# Fitting a minibinder to an acidic, loop-rich surface

How can a helical protein grip a surface rich in loops and carboxylates? Exposed charges and backbone groups interact well with water, so a binder must replace the interactions it displaces while covering whatever nonpolar surface is available. Here a 75-residue minibinder faces that problem on a Marinilabiliaceae metal-dependent hydrolase of the endonuclease/exonuclease/phosphatase family.

Target sequence: MKTLFLSMVMALLLLTSCTNHKASLEVISFNIRLDHEGDGINQWKHRIPLVQSYLEEKKPAIIGMQEVLPNQLDDLKNIMEGYNFVAAGREDGINKGEACPVFFDKELLSLKDSGHFWLSETPEDPGSMSWGTHYPRIVTWTKLKIKENGKTLFFFNTHFSHISEEARIKSAEMLLQEIKRIAGVEPVILTGDFNTPAESGPYNTIINSADENFRLLNAEEIAETKSHGNITYNAFDPGYEGTRIDFIFVSESLKVKEHTVDEIKQDSLFISDHFPVRALLLLKRETTAIKPSNN

Starting binder: MDYDLSGLSPQDREYFLAVLRLADLFVKSYKYLTGRLVAKAKTEGIEAASADFAERLKRLVARTIELYEKIPTPG

Co-folded model of the target and the binder:
Amino acid sequence: MKTLFLSMVMALLLLTSCTNHKASLEVISFNIRLDHEGDGINQWKHRIPLVQSYLEEKKPAIIGMQEVLPNQLDDLKNIMEGYNFVAAGREDGINKGEACPVFFDKELLSLKDSGHFWLSETPEDPGSMSWGTHYPRIVTWTKLKIKENGKTLFFFNTHFSHISEEARIKSAEMLLQEIKRIAGVEPVILTGDFNTPAESGPYNTIINSADENFRLLNAEEIAETKSHGNITYNAFDPGYEGTRIDFIFVSESLKVKEHTVDEIKQDSLFISDHFPVRALLLLKRETTAIKPSNN
Amino acid sequence: MDYDLSGLSPQDREYFLAVLRLADLFVKSYKYLTGRLVAKAKTEGIEAASADFAERLKRLVARTIELYEKIPTPG
């Protein structure tokens, strides 16, 4: 009796020994370029097969997209059948204008909560604008549960105004305030086309939070491994000396294993006038003892 | 939502779904306002927070009515 009980206790303790189980998530930020007839050979209808092939190859767990018109959202639904999504049109919060959708793998993740807000003085007011911008700017967010381990995270996706650095700074300030309010201390991923480079006023506003309990970091800067160039905006031009204006930001609770800008082209056809930004993320876990798995 | 829409024409179904999307949008915007009310009360006091809430709620209701009036009626 004592010997068998001690053997069972020892077997249970061995099963609970200090193992770190990390869930990995591949995430993408991708400005797909709105459907515009003036794009010639790079019109959306010609880019769909390349977008589909890219997504089928990378199989991201979560992707935040920008510049998605209603017809493009319909096409994406058809090619991304393994995904659920949250989207709203920036003009009315329903289906008018560009969306910033979040797609997530329905086998890996379940939706726990979601919402939208506008980068304005009245962020609750659908389609509202402030700071002299010409277009409303929507933020789409999701609270996602990782099915494998039951942990939750927040994913925010947006597209900053292309006009006025002051408007982008105000947007960054408001965005951080809302992320803190919505996500609290939970893990955060922020994707977007910020229309501004690293070291700019808006960028520095994002990464230099005064709140000691809340910081966002550029996934590229903290990645263990990173590859490919310094540009994300290519203008559909092979000779363009582009800029980096698309970023993935993560809270300190996330580890970044890999970060890549995927320079996807097929002959003269670009996947978009922006290259996708991709990161492989891990949720950090305390190295304390792990409870027995009786499951 | 567990609505049985099977008896509706395609046009009537689209109208109902548009109304439901607008209702969902309003609920989410209102939830944002209540969160703001709590946060602002902590930093600026309940009198200021409730005045701000009332002003923003009036705008949200007016905007919701405006969006509803733009939903095409079938027929």
């Amino acid at each position: 009796m004592k010997t068998l009980f001690l053997s069972m206790v020892m077997a249970l303790l061995l099963l609970t020994s200090c193992t770190n189980h990390k869930a990995s998530l591949e995430v993408i930020s991708f400005n797909i370029r709105l459907d515009h007839e003036g794009d010639g050979i790079n019109q959306w209808k010609h880019r769909i097969p390349l977008v589909q092939s890219y997504l089928e190859e990378k199989k991201p767990a979560i992707i935040g997209m920008q510049e998605v018109l209603p017809n493009q959202l319909d096409d994406l639904k058809n090619i991304m059948e393994g995904y659920n999504f949250v989207a709203a049109g920036r003009e009315d919060g329903i289906n008018k204008g560009e969306a910033c959708p979040v797609f997530f793998d329905k086998e890996l993740l379940s939706l726990k909560d979601s919402g939208h807000f506008w980068l304005s003085e009245t962020p609750e007011d659908p389609g509202s604008m402030s700071w002299g911008t010409h277009y409303p700017r929507i933020v789409t967010w999701t609270k996602l549960k990782i099915k494998e381990n039951g942990k939750t995270l927040f994913f925010f996706n947006t597209h900053f105004s292309h006009i006025s650095e002051e408007a982008r700074i105000k947007s960054a300030e408001m965005l951080l305030q809302e992320i803190k309010r919505i996500a609290g201390v939970e893990p955060v991923i922020l994707t977007g086309d910020f229309n501004t480079p690293a070291e700019s006023g808006p960028y520095n506003t994002i990464i230099n939070s005064a709140d000691e309990n809340f910081r966002l970091l550029n996934a590229e800067e903290i990645a263990e491994t990173k590859s490919h160039g310094n540009i994300t905006y290519n203008a559909f031009d092979p000779g363009y000396e582009g800029t980096r204006i698309d970023f993935i930001f993560v809270s300190e609770s996330l580890k970044v294993k890999e970060h890549t800008v995927d320079e996807i082209k097929q002959d003269s056809l670009f996947i978009s006038d922006h290259f996708p930004v991709r990161a492989l993320l891990l949720l950090k876990r305390e190295t304390t003892a792990i409870k027995p798995s009786n499951n | 939502m567990d609505y049985d829409l099977s008896g509706l024409s395609p046009q009537d179904r689209e109208y109902f779904l548009a109304v439901l999307r607008l209702a969902d949008l309003f609920v989410k915007s209102y939830k944002y306002l209540t969160g703001r009310l709590v946060a602002k009360a902590k930093t600026e006091g309940i009198e200021a927070a409730s005045a701000d809430f009332a002003e923003r709620l009036k705008r949200l209701v007016a905007r919701t009515i405006e969006l509803y009036e733009k939903i095409p009626t079938p027929g």

Nothing here is measured: all structures and effects on binding are computed predictions. Edits always refer to the binder, and each candidate is built from, and compared with, the best design so far.

## Candidate 1

The edits p.Leu25Ile and p.Tyr32Asp alter helix 1. Leu25 rests against target Gly93, Ile94 and Pro126, while Tyr32 covers target Pro123, Glu124, Glu178 and Arg181 and hydrogen-bonds to Glu178. Predicted affinity falls. Ile25 loses the proline contact, and Asp32 keeps only a salt bridge to target Arg181. Binder Arg36 pairs with target Glu178, but apparently cannot repay the lost packing.

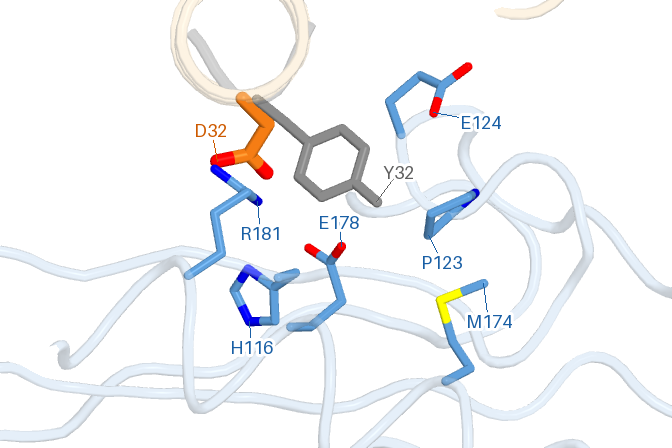
The p.Tyr32Asp edit (old side chain gray, new orange) is shown with target residues in blue, including Pro123, Glu124, Glu178 and Arg181. Each close-up shows one of several predicted models, with close polar atoms joined by dashes; the text follows the consensus of the predictions, so the two can differ.

## Candidate 2

Here p.Lys31Glu reverses a charge paired with target Asp113, and p.Arg63Met replaces a helix 2 residue that hydrogen-bonds to the target backbone at Glu91 and Pro126. Computed binding drops sharply, leaving no reliable placement. Charge repulsion and lost hydrogen bonds are both plausible causes.

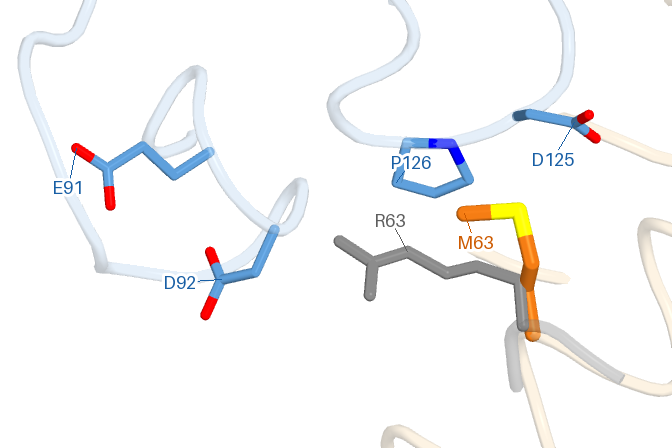
The p.Arg63Met edit appears with target Glu91, Asp92, Asp125 and Pro126.

## Candidate 3

In helix 1, p.Leu33Ala shortens a side chain lying against target Glu124, and p.Gly35Met adds one where glycine grazes target Arg181. The pair is expected to hurt. Ala33 retains its partner and Met35 settles against the arginine, so the contacts do not explain the decline.

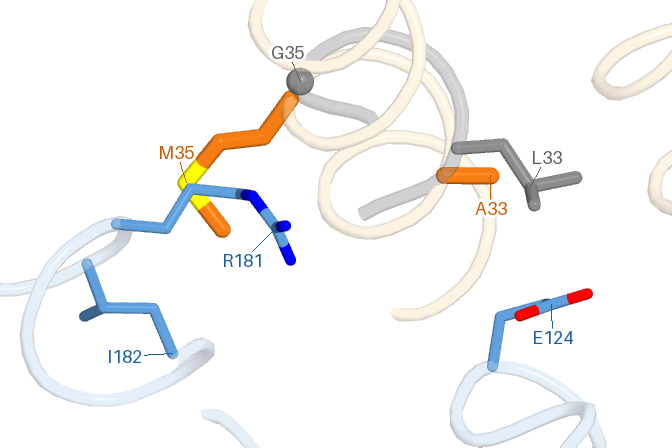
Edits p.Leu33Ala and p.Gly35Met appear with target Glu124, Arg181 and Ile182.

## Candidate 4

The edit p.Tyr32Trp enlarges the ring bonded to target Glu178, while p.Arg63Gln shortens the side chain reaching the Glu91 and Pro126 backbone. The combination is predicted to be strongly deleterious, and the bound arrangement becomes uncertain. Tryptophan may fit poorly, or glutamine may fail to span both target loops.

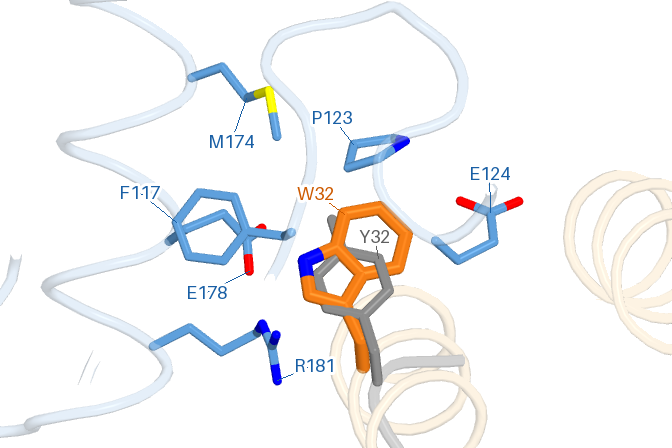
Target Pro123, Glu124, Glu178 and Arg181 are drawn around p.Tyr32Trp.

## Candidate 5

With p.Leu33Ile and p.Arg63Glu, the side chain beside target Glu124 changes shape and the arginine linking two target loops becomes acidic. Predicted affinity falls steeply, with no dependable complex. Glutamate cannot donate hydrogen bonds to backbone carbonyls, and nearby target carboxylates probably repel it.

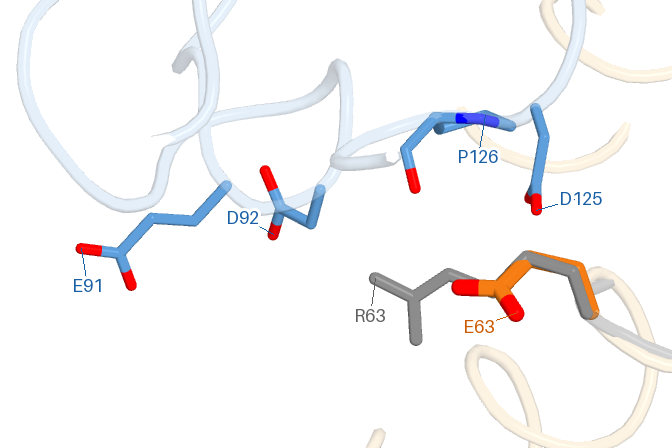
The p.Arg63Glu edit is overlaid on the earlier pose, with target Glu91, Asp92, Asp125 and Pro126.

## Candidate 6

Both p.Ser29Ala and p.Arg63Leu remove groups that hydrogen-bond to the target backbone, serine's partner being Glu124. Computed binding goes far down, and no orientation is convincing. Nonpolar replacements would likely leave those backbone groups unsatisfied.

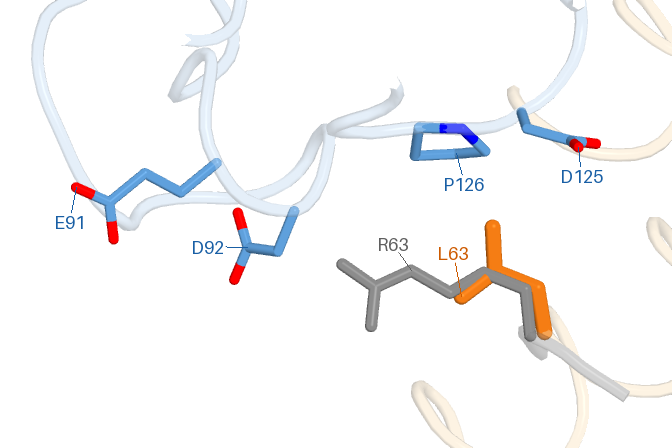
The p.Arg63Leu edit appears with target Glu91, Asp92, Asp125 and Pro126.

## Candidate 7

Next, p.Leu22Phe changes a helix 1 contact with target Ile94, and p.Leu60Arg changes a helix 2 residue that skims target Glu124 and Pro126. The result is predicted to be deleterious. Arg60 meets both neighbours and bonds to the Glu124 backbone, and binder Arg59 pairs with target Asp125, but Phe22 has no lasting contact. Losing hydrophobic packing may outweigh the polar gains.

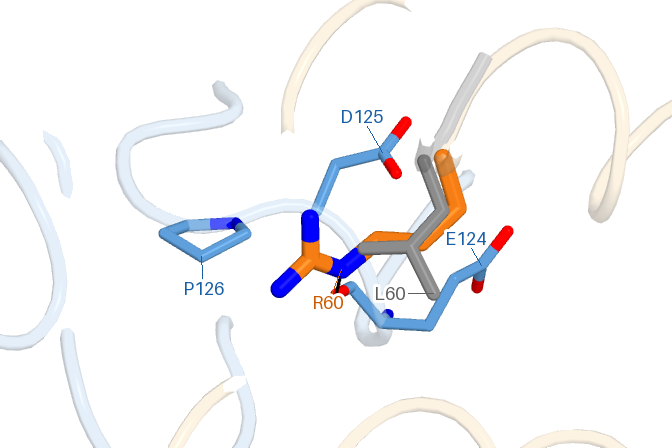
Target Glu124, Asp125 and Pro126 are drawn beside p.Leu60Arg.

## Candidate 8

The edit p.Leu22Asn makes the contact with target Ile94 polar. Alongside it, p.Arg56His replaces a helix 2 arginine that bonds to the target's Glu121 backbone, touches Thr122 and pairs with Glu124. Predicted affinity plunges, and the binder cannot be placed reliably. Histidine, shorter and mostly neutral, probably cannot do arginine's work, though Asn22 may also contribute.

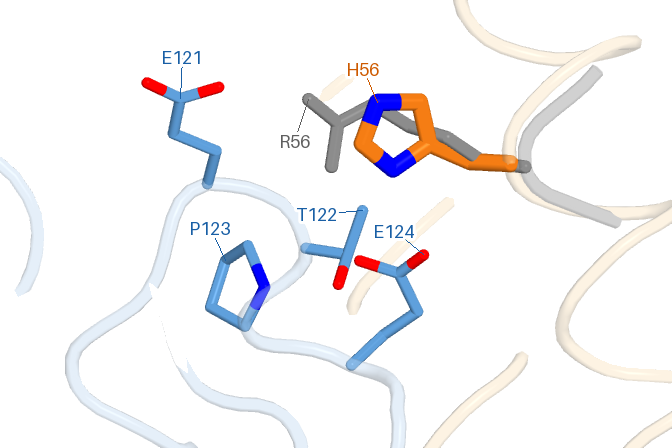
The p.Arg56His edit appears with target Glu121, Thr122, Pro123 and Glu124.

## Candidate 9

Together, p.Lys31His and p.Tyr32Glu replace the partners of target Asp113 and Glu178. Computed binding goes down. His31 loses the salt bridge. Glu32 touches target Glu124 and pairs with Arg181, but sits close to Glu178, and this repulsion may add to the cost even though binder Arg36 gains contacts.

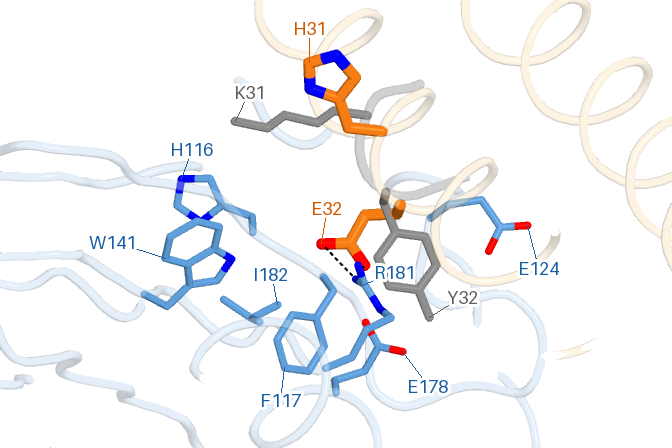
Edits p.Lys31His and p.Tyr32Glu appear with target Glu124, Trp141, Glu178 and Arg181.

## Candidate 10

Here p.Tyr32Arg replaces the ring over target Pro123 and Glu178, and p.Leu67Phe enlarges a helix 2 contact with target Asp92. These edits are expected to hurt badly, and no trustworthy arrangement emerges. Arginine may lack the ring's fit, or phenylalanine may crowd the loop.

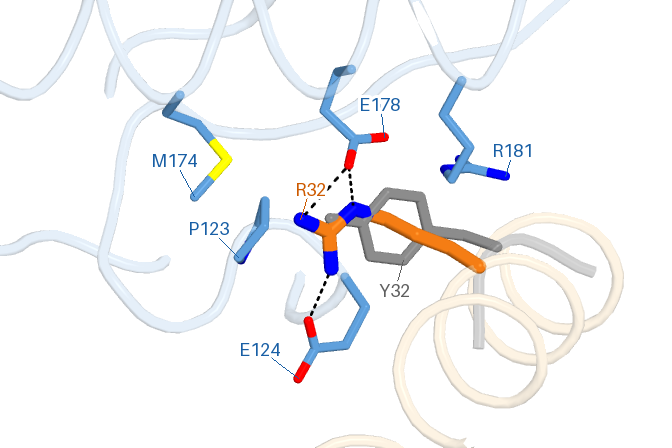
Target Pro123, Glu124, Glu178 and Arg181 are drawn around p.Tyr32Arg.

## Candidate 11

The edits p.Leu22Gln and p.Leu33Lys replace leucines touching target Ile94 and Glu124, respectively. Predicted affinity falls sharply, leaving the geometry unresolved. Although lysine could complement the glutamate, the leucines' nonpolar packing may matter more.

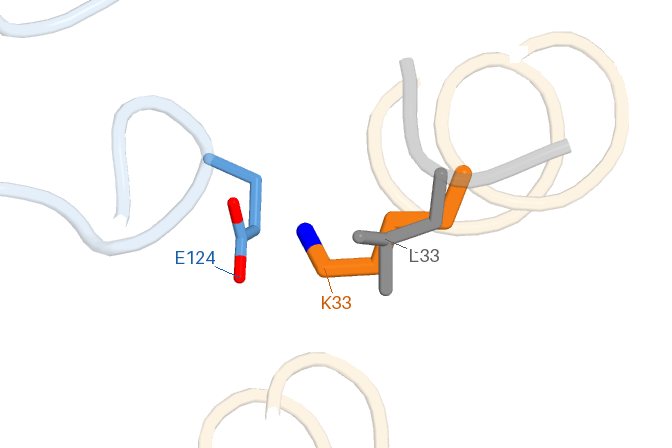
The p.Leu33Lys edit is overlaid on the earlier pose beside target Glu124.

## Candidate 12

With p.Leu22Glu, the neighbour of target Ile94 becomes charged, and p.Arg63Ala truncates the link to target Glu91 and Pro126. A large loss of computed binding follows, without a credible placement. All five Arg63 replacements share this result, suggesting that its hydrogen bonds matter, although none is tested alone.

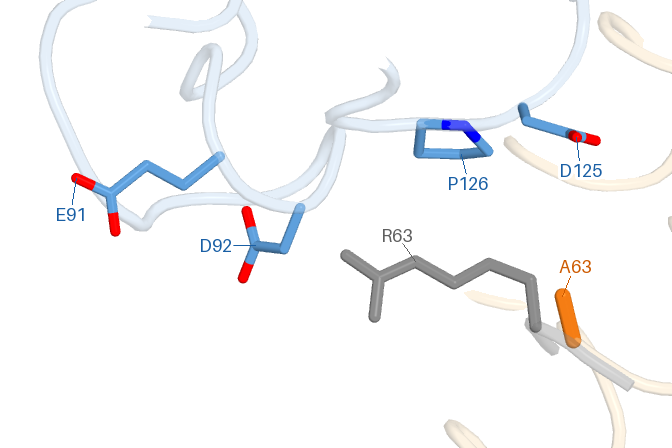
The p.Arg63Ala edit appears with target Glu91, Asp92, Asp125 and Pro126.

## Candidate 13

Still on the starting design, p.Ala39Arg in helix 1 and p.Lys70Glu in helix 2 change residues with no persistent target contact. Predicted affinity rises, and both edits are carried forward. The contacts do not explain why: Arg39 approaches target Arg181 and Glu70 approaches target Asp92, both like-charge pairs. Binder Arg21 and Leu22 also lose packing against target Ile94.

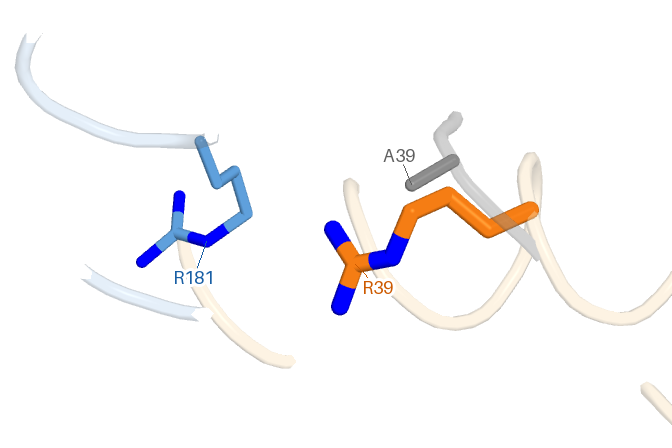
Target Arg181 is drawn beside p.Ala39Arg.

## Candidate 14

The edits p.Arg21Tyr and p.Leu22Phe bring rings near target Ile94, which binder Arg21 now holds by a backbone hydrogen bond and Leu22 only brushes. They are predicted to be strongly deleterious, with no well-defined complex. The loop may not accommodate the added bulk, or the hydrogen bond may be lost.

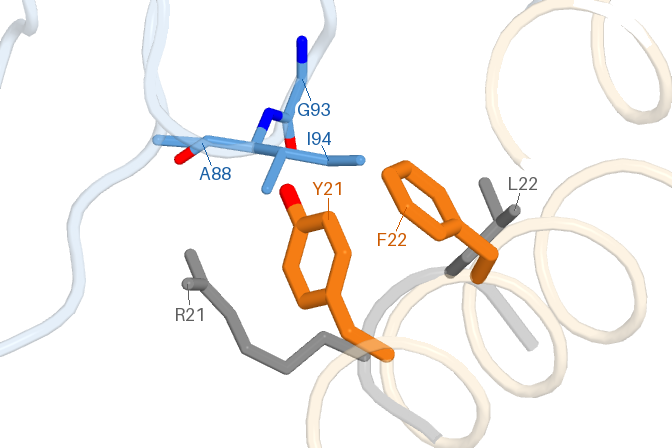
Edits p.Arg21Tyr and p.Leu22Phe are overlaid on the earlier pose, with target Ala88, Gly93 and Ile94.

## Candidate 15

Here p.Arg39Lys keeps a positive charge near target Arg181, while p.Arg59Glu reverses one lying against target Asp125. Computed binding goes down steeply. The binder docks differently, with Lys39 pairing with target Glu81 and Glu59 just reaching target Lys45. Repulsion between Glu59 and the acidic loop may disfavor the original site.

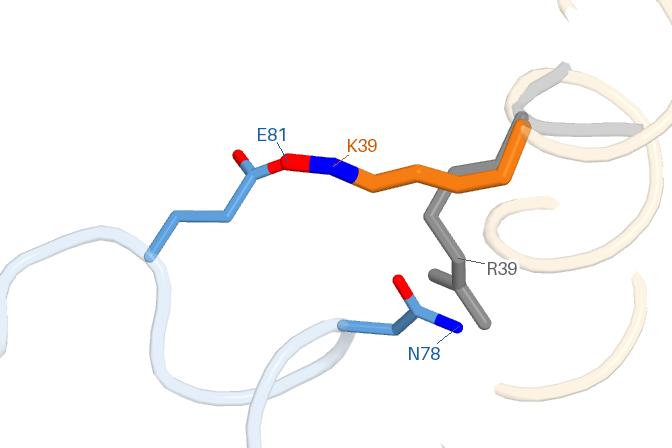
The p.Arg39Lys edit appears with target Asn78 and Glu81, the old binder overlaid on the new pose.

## Candidate 16

The edit p.Arg21Gln neutralizes the residue bonded to the target's Ile94 backbone, and p.Leu33Ile reshapes the contact with target Glu124. The pair is expected to help, and both are kept. Gln21 bonds to the target backbone at Ala87 and Gly93, while Ile33 retains its partner. Binder Leu22, Lys28 and Leu67 gain contacts with target Ile94, Asp113 and Pro126, respectively, though Leu25 leaves that proline. Better seating may explain the gain. The presence of Ile33 here also points to Glu63 as the likelier problem in candidate 5.

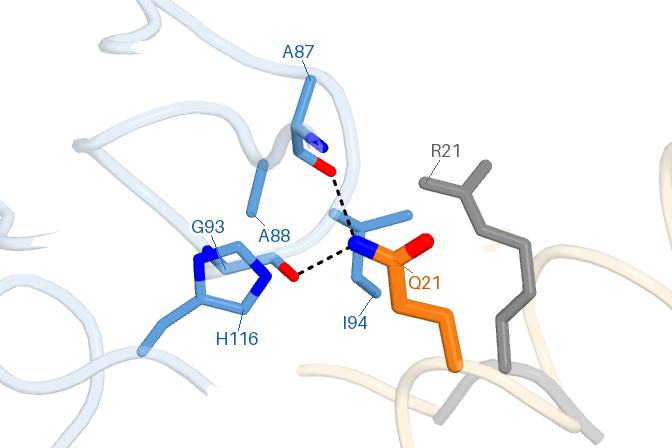
Target Ala87, Ala88, Gly93 and Ile94 are drawn around p.Arg21Gln.

## Candidate 17

In helix 1, p.Gly35Ala and p.Leu37Phe change residues that do not consistently reach the target. Computed binding goes up, and both edits are retained. Ala35 only grazes target Arg181, and Phe37 stays out of steady contact. Binder Lys28 gains packing with target Trp141, while Arg59 loses it with target Asp125. Direct contacts explain little, but alanine may steady the helix, or phenylalanine may improve internal packing.

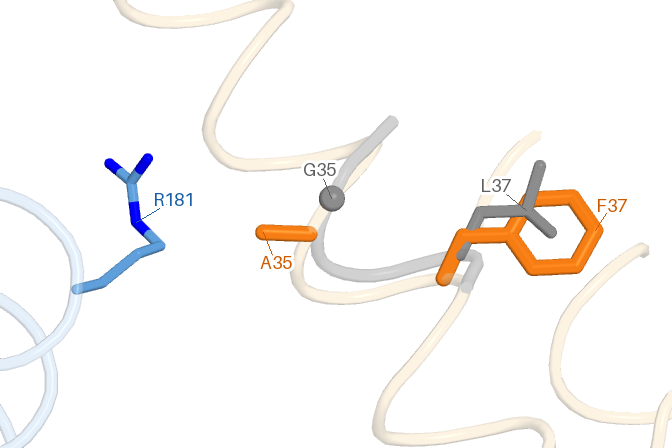
Edits p.Gly35Ala and p.Leu37Phe appear with target Arg181.

## The resulting design

Candidate 17 is the best overall, with a confidently modelled interface and predicted binding far better than at the start. It carries p.Arg21Gln, p.Leu33Ile, p.Gly35Ala, p.Leu37Phe, p.Ala39Arg and p.Lys70Glu.

Final sequence: MDYDLSGLSPQDREYFLAVLQLADLFVKSYKYITARFVRKAKTEGIEAASADFAERLKRLVARTIELYEEIPTPG

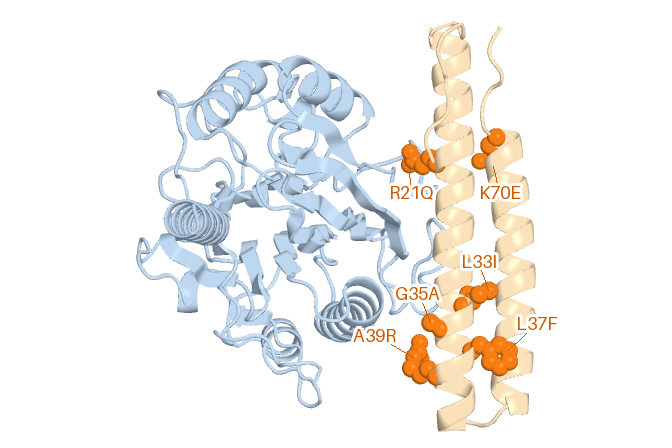
The final complex shows the target in pale blue and the binder in pale orange, with changed side chains as orange spheres.

## What this target wants

On helix 2, the predictions favor long, positive hydrogen-bond donors. Binder Arg63 spans the target backbone at Glu91 and Pro126, Arg56 bonds to it at Glu121, and Arg56 and Arg59 both pair with target Glu124. Further along, Leu67 covers target Asp92 and Pro126, and Glu70 ends up paired with target Lys96.

On helix 1, they favor aliphatic packing from Leu22 against target Ile94, Leu25 against target Gly93 and Trp118, and Ile33 against target Glu124. Tyr32 lays its ring across target Pro123, Glu124 and Glu178. Polar Gln21, Lys28 and Ser29 bond to the target backbone, and Lys28 also pairs with target Asp113.

Because edits come in pairs, individual preferences remain inferences. The predictions argue against replacing Arg63, Arg56 or Tyr32, putting polar or aromatic residues at binder position 22, and placing acids at positions 31 or 59. They favor preserving the central arginines and tyrosine while adjusting the residues around them.